A methionine in a loop of the target, a Uma2 family endonuclease from Chitinophagaceae, lies where both helices of a 69-residue minibinder meet its surface. All structures and binding outcomes described here are computed, and none has been measured.

Target sequence: MIKGFPYSMAPAPTWQHQDFGSDFVTEFKNAFRKSSSACGCKVLYECDWIVNEDTLVRPNVMIVCEPIEGKYPTKKPPSLILEILSPATILKDRNTKYNLYQAYGVKYYIIANPDKKELEIFLLEGNQYKLQAMLFTFKLTGTCTVEVDVAGLFQ

Starting binder sequence: NIQKVMKALKKFMNAYKLLAKVYKKALKQAKKQNGGDKKKIKAAKKKYDKQFKSSLKREFKRLLKKLKQ

Predicted starting complex, target first:
């Protein structure tokens, strides 16, 4: 950003954004290794999810527990999506993504701001997201439950 | 050393601020979503109180571990 106006080039994530994302991936992968063998979930970093014919998103991290038949997860929602805010991202996209993920059945939606050390964990109950005061236990499928301290990643 | 103690205390205070802020947001959302249903709001508050207490306990244990290093 020069002179306070965005250029046509898309800004790259900051190192703090990337570090948080990689730590998040690492902690969930470690948690899957510790679980008894029932978790066949993949932790995908900056991967596309093809929601429908007209809608494609690229979350910072998503956890997909359903088989992936092609190059990208398609139609069936991830069990968990993490979006990491940065100075380059704006609040306006937040409501659009919230409504989209809620409507398509993403069970856990996590919004993290590493710069402000802010964390919101939404759990889908019925057809509505319920903001959790904090959560350490993630039931990703009927047979896959893991313990992860996401708030601890700000340490 | 004193610098180590103050750094650990600052991290704990920041964690507390995060936990308190998200607790307040969760209660606010629950009140809005339940349309004044006091029974449902009370149940949500009980759940959030448990989550907050458990999280604060984890952060306090982390503080004690750092102070013993």
């Amino acid at each position: 950003m020069i002179k306070g106006f965005p250029y046509s080039m898309a800004p790259a994530p900051t190192w703090q954004h990337q570090d948080f994302g990689s730590d998040f991936v690492t902690e969930f992968k470690n948690a899957f290794r510790k679980s008894s063998s029932a978790c066949g979930c993949k932790v995908l970093y900056e991967c596309d999810w093809i929601v429908n014919e007209d809608t494609l998103v690229r979350p910072n991290v998503m956890i997909v527990c359903e088989p992936i038949e092609g190059k990208y997860p398609t139609k069936k929602p991830p069990s968990l999506i993490l979006e990491i805010l940065s100075p380059a991202t704006i609040l306006k996209d937040r409501n659009t993504k919230y409504n989209l993920y809620q409507a398509y059945g993403v069970k856990y939606y996590i919004i993290a701001n590493p710069d402000k050390k802010e964390l919101e964990i939404f759990l889908l109950e019925g057809n509505q997201y319920k903001l959790q005061a904090m959560l350490f236990t993630f039931k990703l499928t009927g047979t896959c439950t893991v313990e992860v301290d996401v708030a601890g990643l700000f340490q | 050393n004193i610098q180590k103690v103050m750094k650990a205390l600052k991290k704990f205070m920041n964690a507390y601020k995060l936990l308190a802020k998200v607790y307040k947001k969760a209660l606010k959302q629950a009140k809005k979503q339940n349309g004044g249903d006091k029974k449902k709001i009370k149940a949500a508050k009980k759940k959030y109180d448990k989550q907050f207490k458990s999280s604060l306990k984890r952060e306090f244990k982390r503080l004690l571990k750092k102070l013993k290093q």

That methionine is Met134. In the starting model, the binder's first helix runs past the target's Phe154, Glu118 and Leu131, while the second follows the loop from Gln132 to Phe136 and reaches Asp149. Swaps are always in the binder, and residues numbered above 69 belong to the target. Each trial is built on, and compared with, the best design so far.

## Trial 1: position 29

Swapping glutamine 29 to phenylalanine is predicted to be beneficial. Gln29, in the first helix, hydrogen-bonds to Tyr98 and the Leu131 backbone. Phe29 gives up those bonds and rests against Tyr98, Phe122 and Leu131, a largely nonpolar patch that probably suits an aromatic ring. The swap is carried forward.

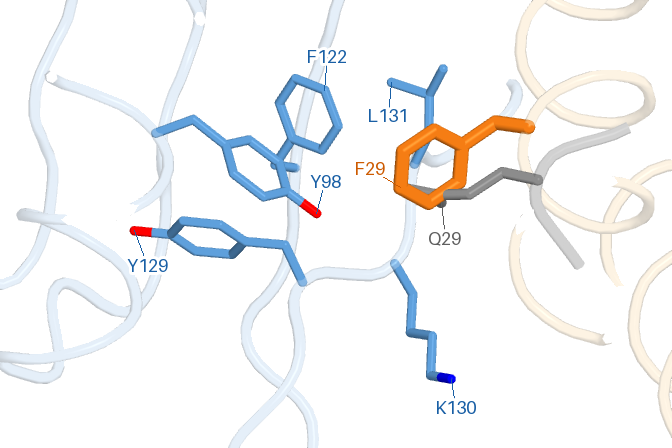
Glutamine 29 to phenylalanine near Tyr98, Phe122 and Leu131, with the old side chain gray, the new one orange and target residues blue. Only one of the repeated predictions is pictured each time, with dashes for its possible hydrogen bonds; only those that persist from model to model count as bonds in the text.

## Trial 2: position 58

Arginine 58 to leucine is predicted to be strongly deleterious. Arg58, in the second helix, lies against Phe136, and the variant cannot be placed reliably on the target. Arginine's reach or charge may matter beside this ring.

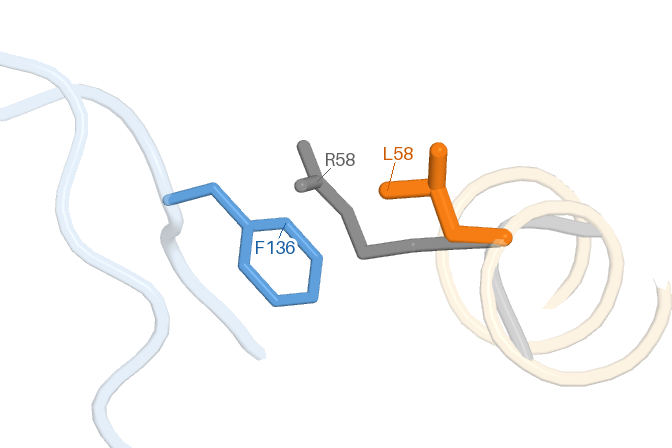
Arginine 58 to leucine beside Phe136, with the variant laid onto the earlier design's pose.

## Trial 3: positions 18, 21 and 51

Leucine 18 to tryptophan, lysine 21 to glutamine and glutamine 51 to isoleucine are together predicted to be strongly deleterious. No dependable binding mode emerges. Tryptophan may be too bulky for Leu18's place against Ala151 and Phe154, and isoleucine cannot reproduce Gln51's hydrogen bonds to Gln132 and the loop backbone. Lys21's bond to the Lys116 backbone is also at stake.

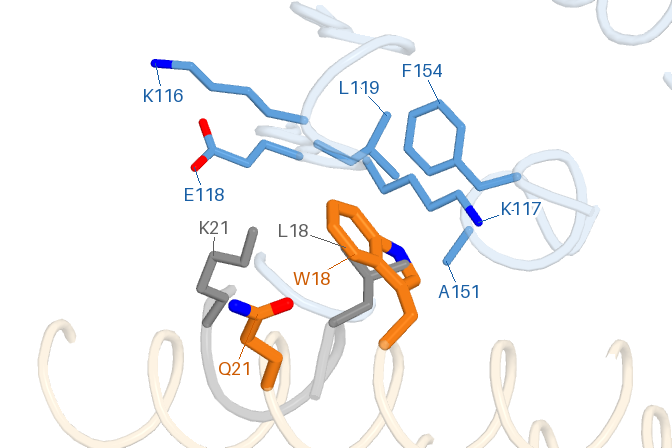
Leucine 18 to tryptophan and lysine 21 to glutamine near Lys116, Glu118, Ala151 and Phe154.

## Trial 4: positions 18, 47 and 58

For leucine 18 to valine, lysine 47 to glutamate and arginine 58 to leucine, the predicted effect is severely deleterious. Val18 keeps the leucine's partners and adds Leu119. Glu47 forfeits the lysine's salt bridge with Glu125 and hydrogen bond to Gln132. Leu58 still meets Phe136, but given trial 2, it could account for the loss by itself.

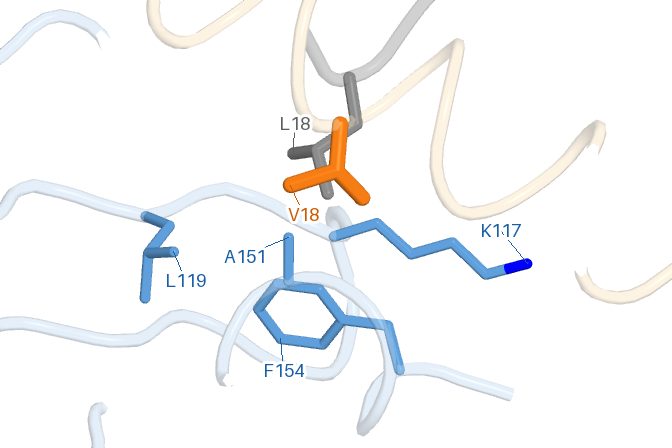
Leucine 18 to valine among Lys117, Leu119, Ala151 and Phe154.

## Trial 5: position 59

Glutamate 59 to aspartate is predicted to be neutral. Either side chain puts a negative charge near Asp149, so shortening it presumably leaves the repulsion in place. Arg58 gains a salt bridge with Glu147 to no evident advantage, and Glu59 stays.

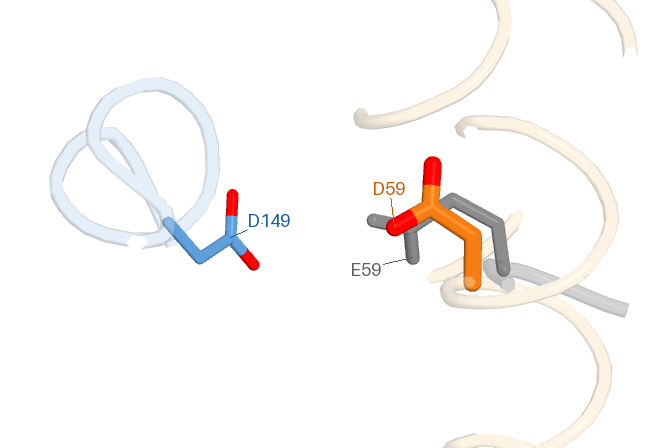
Glutamate 59 to aspartate next to Asp149.

## Trial 6: positions 25, 47 and 68

Combining lysine 25 to arginine, lysine 47 to glutamate and lysine 68 to alanine is predicted to be deleterious. Arg25 keeps the salt bridge with Glu118, and position 68 has no lasting target contact in either form. Glu47 again loses Glu125 and Gln132, making the charge reversal a plausible cause, though Leu18 also slips off Phe154.

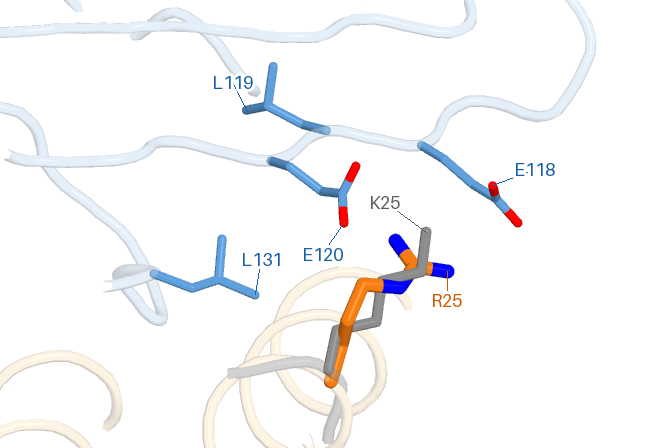
Lysine 25 to arginine near Glu118, Glu120 and Leu131.

## Trial 7: positions 25, 29 and 58

With lysine 25 to arginine, phenylalanine 29 to histidine and arginine 58 to leucine, the prediction is strongly deleterious. Arg25 pairs with Glu118 and Glu120 but approaches the positive Arg94. The smaller, more polar His29 holds Phe122 and Leu131 and loses Tyr98. Leu58, still against Phe136, is costly alone, so the others' share is unclear.

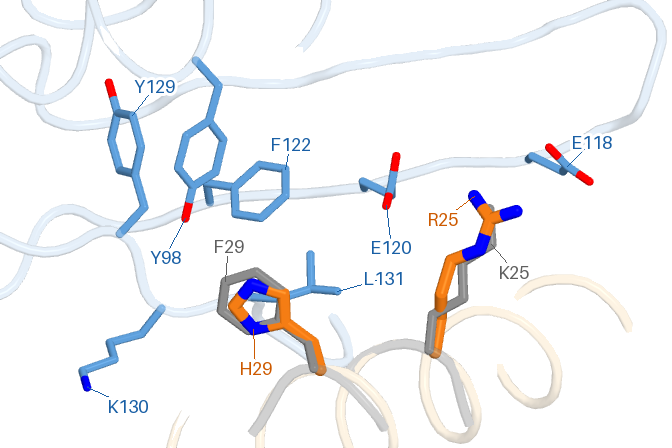
Phenylalanine 29 to histidine and lysine 25 to arginine near Tyr98, Glu118, Glu120, Phe122 and Leu131.

## Trial 8: position 33

A single swap, glutamine 33 to valine, is predicted to be highly deleterious. Gln33 hydrogen-bonds to Lys130 and the Tyr129 backbone, whereas the short, nonpolar valine makes no persistent contact. These bonds probably anchor this end of the first helix to the target's strand.

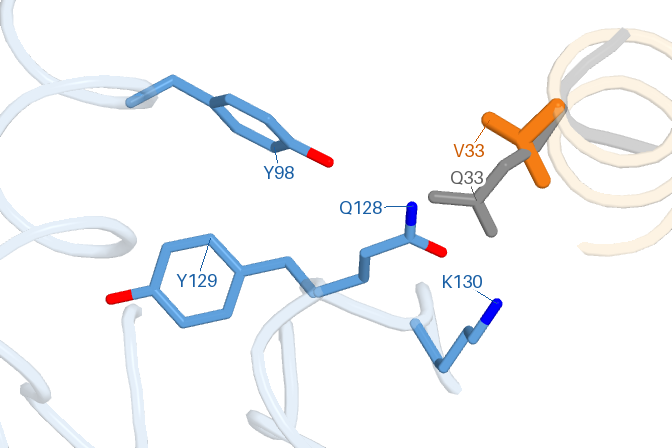
Glutamine 33 to valine beside Gln128, Tyr129 and Lys130.

## Trial 9: positions 14, 22 and 48

Asparagine 14 to threonine, valine 22 to alanine and tyrosine 48 to leucine are jointly predicted to be beneficial. Thr14 reaches Lys117, where asparagine had no stable partner. Ala22 only grazes the surface around Leu119 and Ala133 that valine covered. Leu48 lacks the tyrosine's hydrogen bond to the Leu131 backbone but stays against Gln132 and Ala133.

Smaller side chains may let the helices settle differently, as Tyr23 now meets Ala133. No swap can be credited alone, and all three are kept.

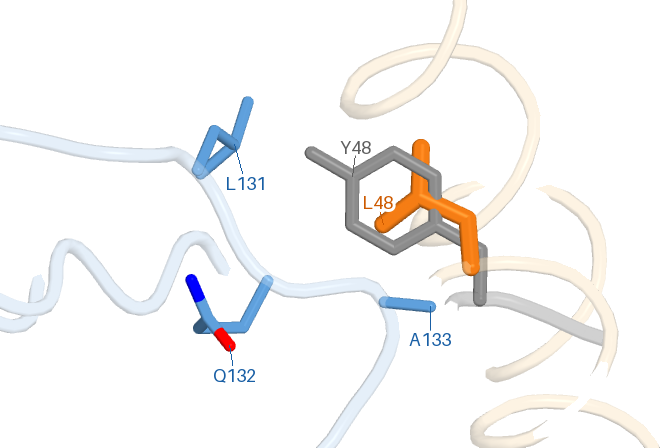
Tyrosine 48 to leucine alongside Leu131, Gln132 and Ala133.

## Trial 10: positions 18, 29 and 59

Taken together, leucine 18 to arginine, phenylalanine 29 to isoleucine and glutamate 59 to threonine are predicted to be strongly deleterious. Arg18 leaves Lys117 and Phe154, and Ile29 retains only Leu131 of the ring's partners. Thr59 removes the negative charge near Asp149 but finds no partner. The lost nonpolar packing likely outweighs that relief.

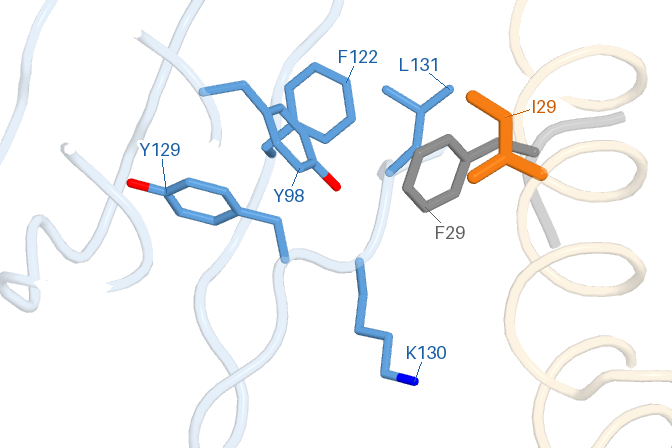
Phenylalanine 29 to isoleucine near Tyr98, Phe122 and Leu131.

## Trial 11: positions 26, 58 and 59

Alanine 26 to tyrosine, arginine 58 to glutamate and glutamate 59 to asparagine give a severely deleterious prediction. The binder's placement becomes uncertain. Ala26 sits against Leu131, perhaps with no room for a ring, and the arginine beside Phe136 is replaced again. Any effect of neutralizing the charge near Asp149 is obscured.

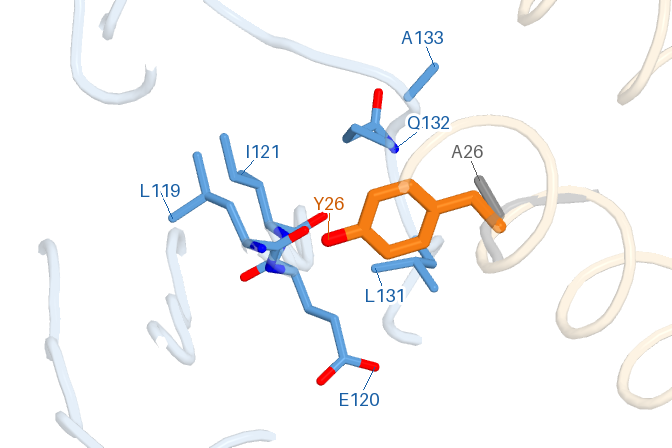
Alanine 26 to tyrosine near Leu131, Gln132 and Ala133, with the variant laid onto the earlier design's pose.

## Trial 12: positions 23, 29 and 33

The set of tyrosine 23 to lysine, phenylalanine 29 to tyrosine and glutamine 33 to lysine is predicted to be highly deleterious. No trustworthy complex results. The swaps remove the ring against Ala133, add a hydroxyl at the Phe122 patch and replace Lys130's hydrogen-bond partner with a like charge. Trial 8 makes the last a reasonable suspect.

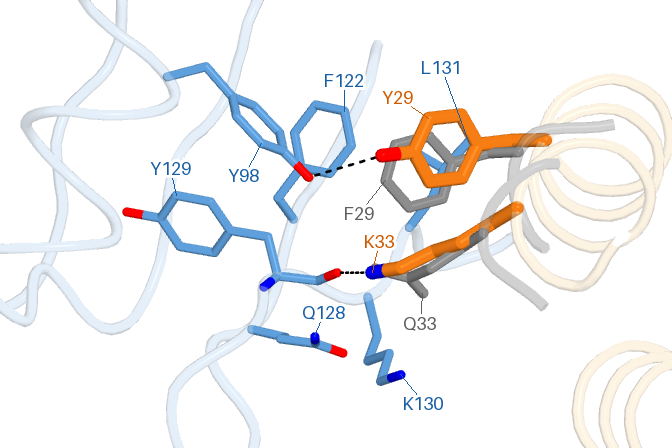
Phenylalanine 29 to tyrosine and glutamine 33 to lysine near Phe122, Tyr129, Lys130 and Leu131.

## Trial 13: position 25

On its own, lysine 25 to arginine is predicted to be neutral. The contact with Glu120 goes, but the salt bridge with Glu118 survives, suggesting that either positive side chain serves. Lys25 is retained.

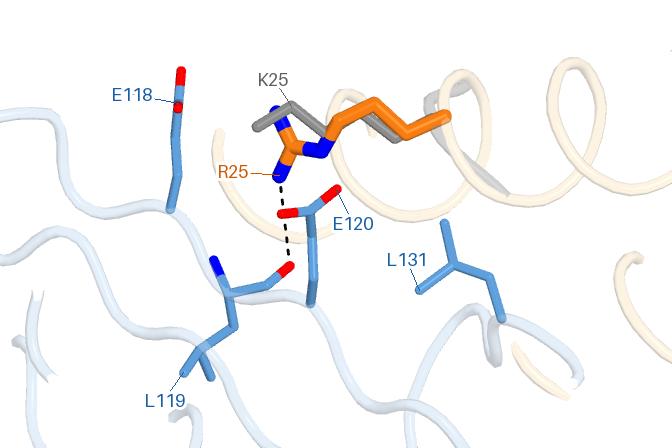
Lysine 25 to arginine beside Glu118 and Glu120.

## Trial 14: position 18

The predicted effect of leucine 18 to valine alone is neutral. Valine keeps Lys117 and Phe154 and adds Leu119 and Ala151, while Gln51 loses its packing against Ala133. The patch appears to accept either aliphatic residue, and the swap is not adopted here.

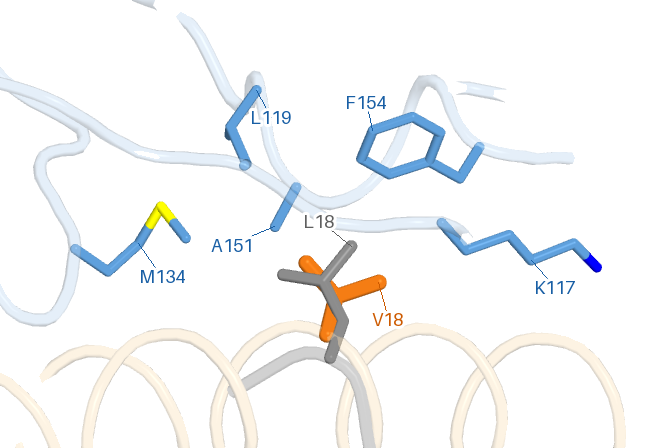
Leucine 18 to valine near Lys117, Leu119, Ala151 and Phe154.

## Trial 15: positions 48, 52 and 55

Changing leucine 48 to glutamate, phenylalanine 52 to isoleucine and serine 55 to aspartate is predicted to be strongly deleterious. The variant has no well-defined position on the target. Leu48 lies against Gln132 and Ala133, Phe52 brushes Ala133, and Ser55 meets Met134 and Phe136. Acidic groups may be costly to bury against this uncharged stretch.

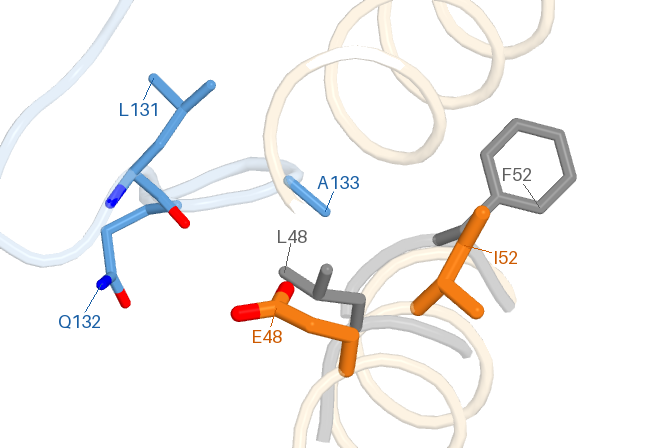
Leucine 48 to glutamate and phenylalanine 52 to isoleucine near Leu131, Gln132 and Ala133.

## Trial 16: positions 18, 19 and 59

Leucine 18 to valine, leucine 19 to isoleucine and glutamate 59 to glutamine are predicted to be beneficial as a group. Val18 makes the same contacts as in trial 14, and Ile19 keeps Met134 while adding Ala151. Gln59 turns a like-charge encounter with Asp149 into a hydrogen bond. Nearby, Lys11 bonds to the Gly152 backbone and Thr14 meets Phe154.

Since valine alone is neutral, the gain probably involves Ile19, Gln59 or the combination. All three are carried forward.

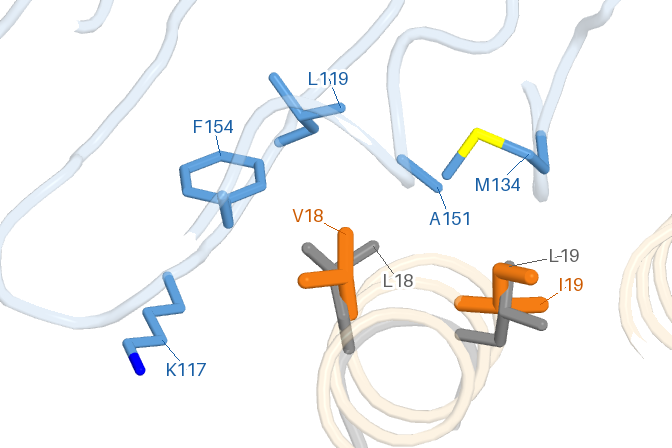
Leucine 18 to valine and leucine 19 to isoleucine near Leu119, Met134, Ala151 and Phe154.

## Trial 17: positions 11, 21 and 22

For lysine 11 to aspartate, lysine 21 to tyrosine and alanine 22 to valine, the prediction is deleterious. Asp11 trades Gly152 for Gln155, and Val22 regains contact with Leu119, Ala133 and Met134. Tyr21 lies against Glu118 without the lysine's salt bridge or its bond to the Lys116 backbone. Lys25 also shifts from Glu118 to Glu120, near Arg94. Losing the charge pairing at Glu118 may outweigh the added packing.

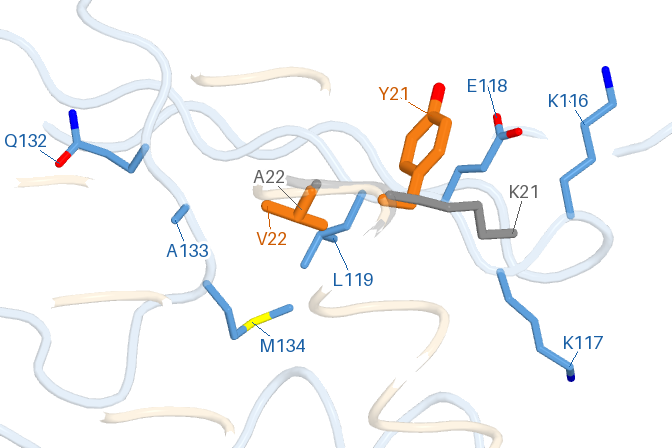
Alanine 22 to valine and lysine 21 to tyrosine near Lys116, Glu118, Leu119, Ala133 and Met134.

## The resulting design

The best design overall comes from trial 16 and includes the swaps of trials 1 and 9. It is predicted to be far better than the start, with a confidently modelled interface.

Final binder sequence: NIQKVMKALKKFMTAYKVIAKAYKKALKFAKKQNGGDKKKIKAAKKKLDKQFKSSLKRQFKRLLKKLKQ

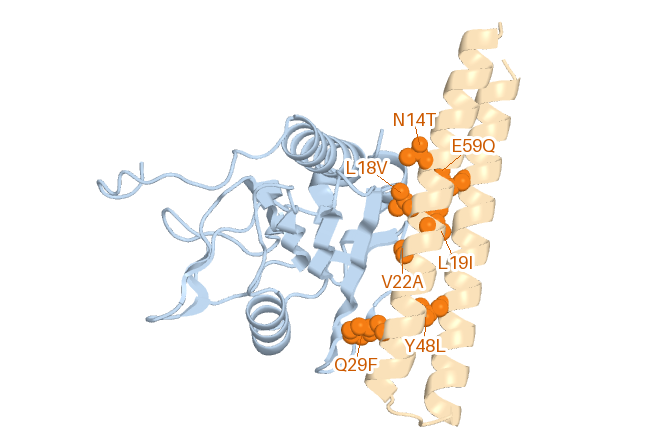
The whole final complex, with the target pale blue, the binder pale orange and side chains that differ from the start as orange spheres.

On the first helix, the predictions favor phenylalanine at 29 against Phe122 and Leu131, and glutamine at 33 bonding to Tyr129 and Lys130. They also favor moderately sized aliphatic residues at 18 and 19 near Phe154, Ala151 and Met134, small ones at 22 and 26, and positive charges at 21 and 25 facing Glu118.

On the second helix, they favor arginine at 58 against Phe136, lysine at 47 opposite Glu125, and Leu48, Gln51 and Ser55 along the Met134 loop. At 59, they lean toward an uncharged amide that can bond to Asp149.

The clearest things to avoid are leucine at 58 and valine at 33, each predicted to be strongly deleterious alone. Evidence from combined swaps is less certain, but argues against large side chains at 18 or 26 and acidic ones at 47, 48 or 55.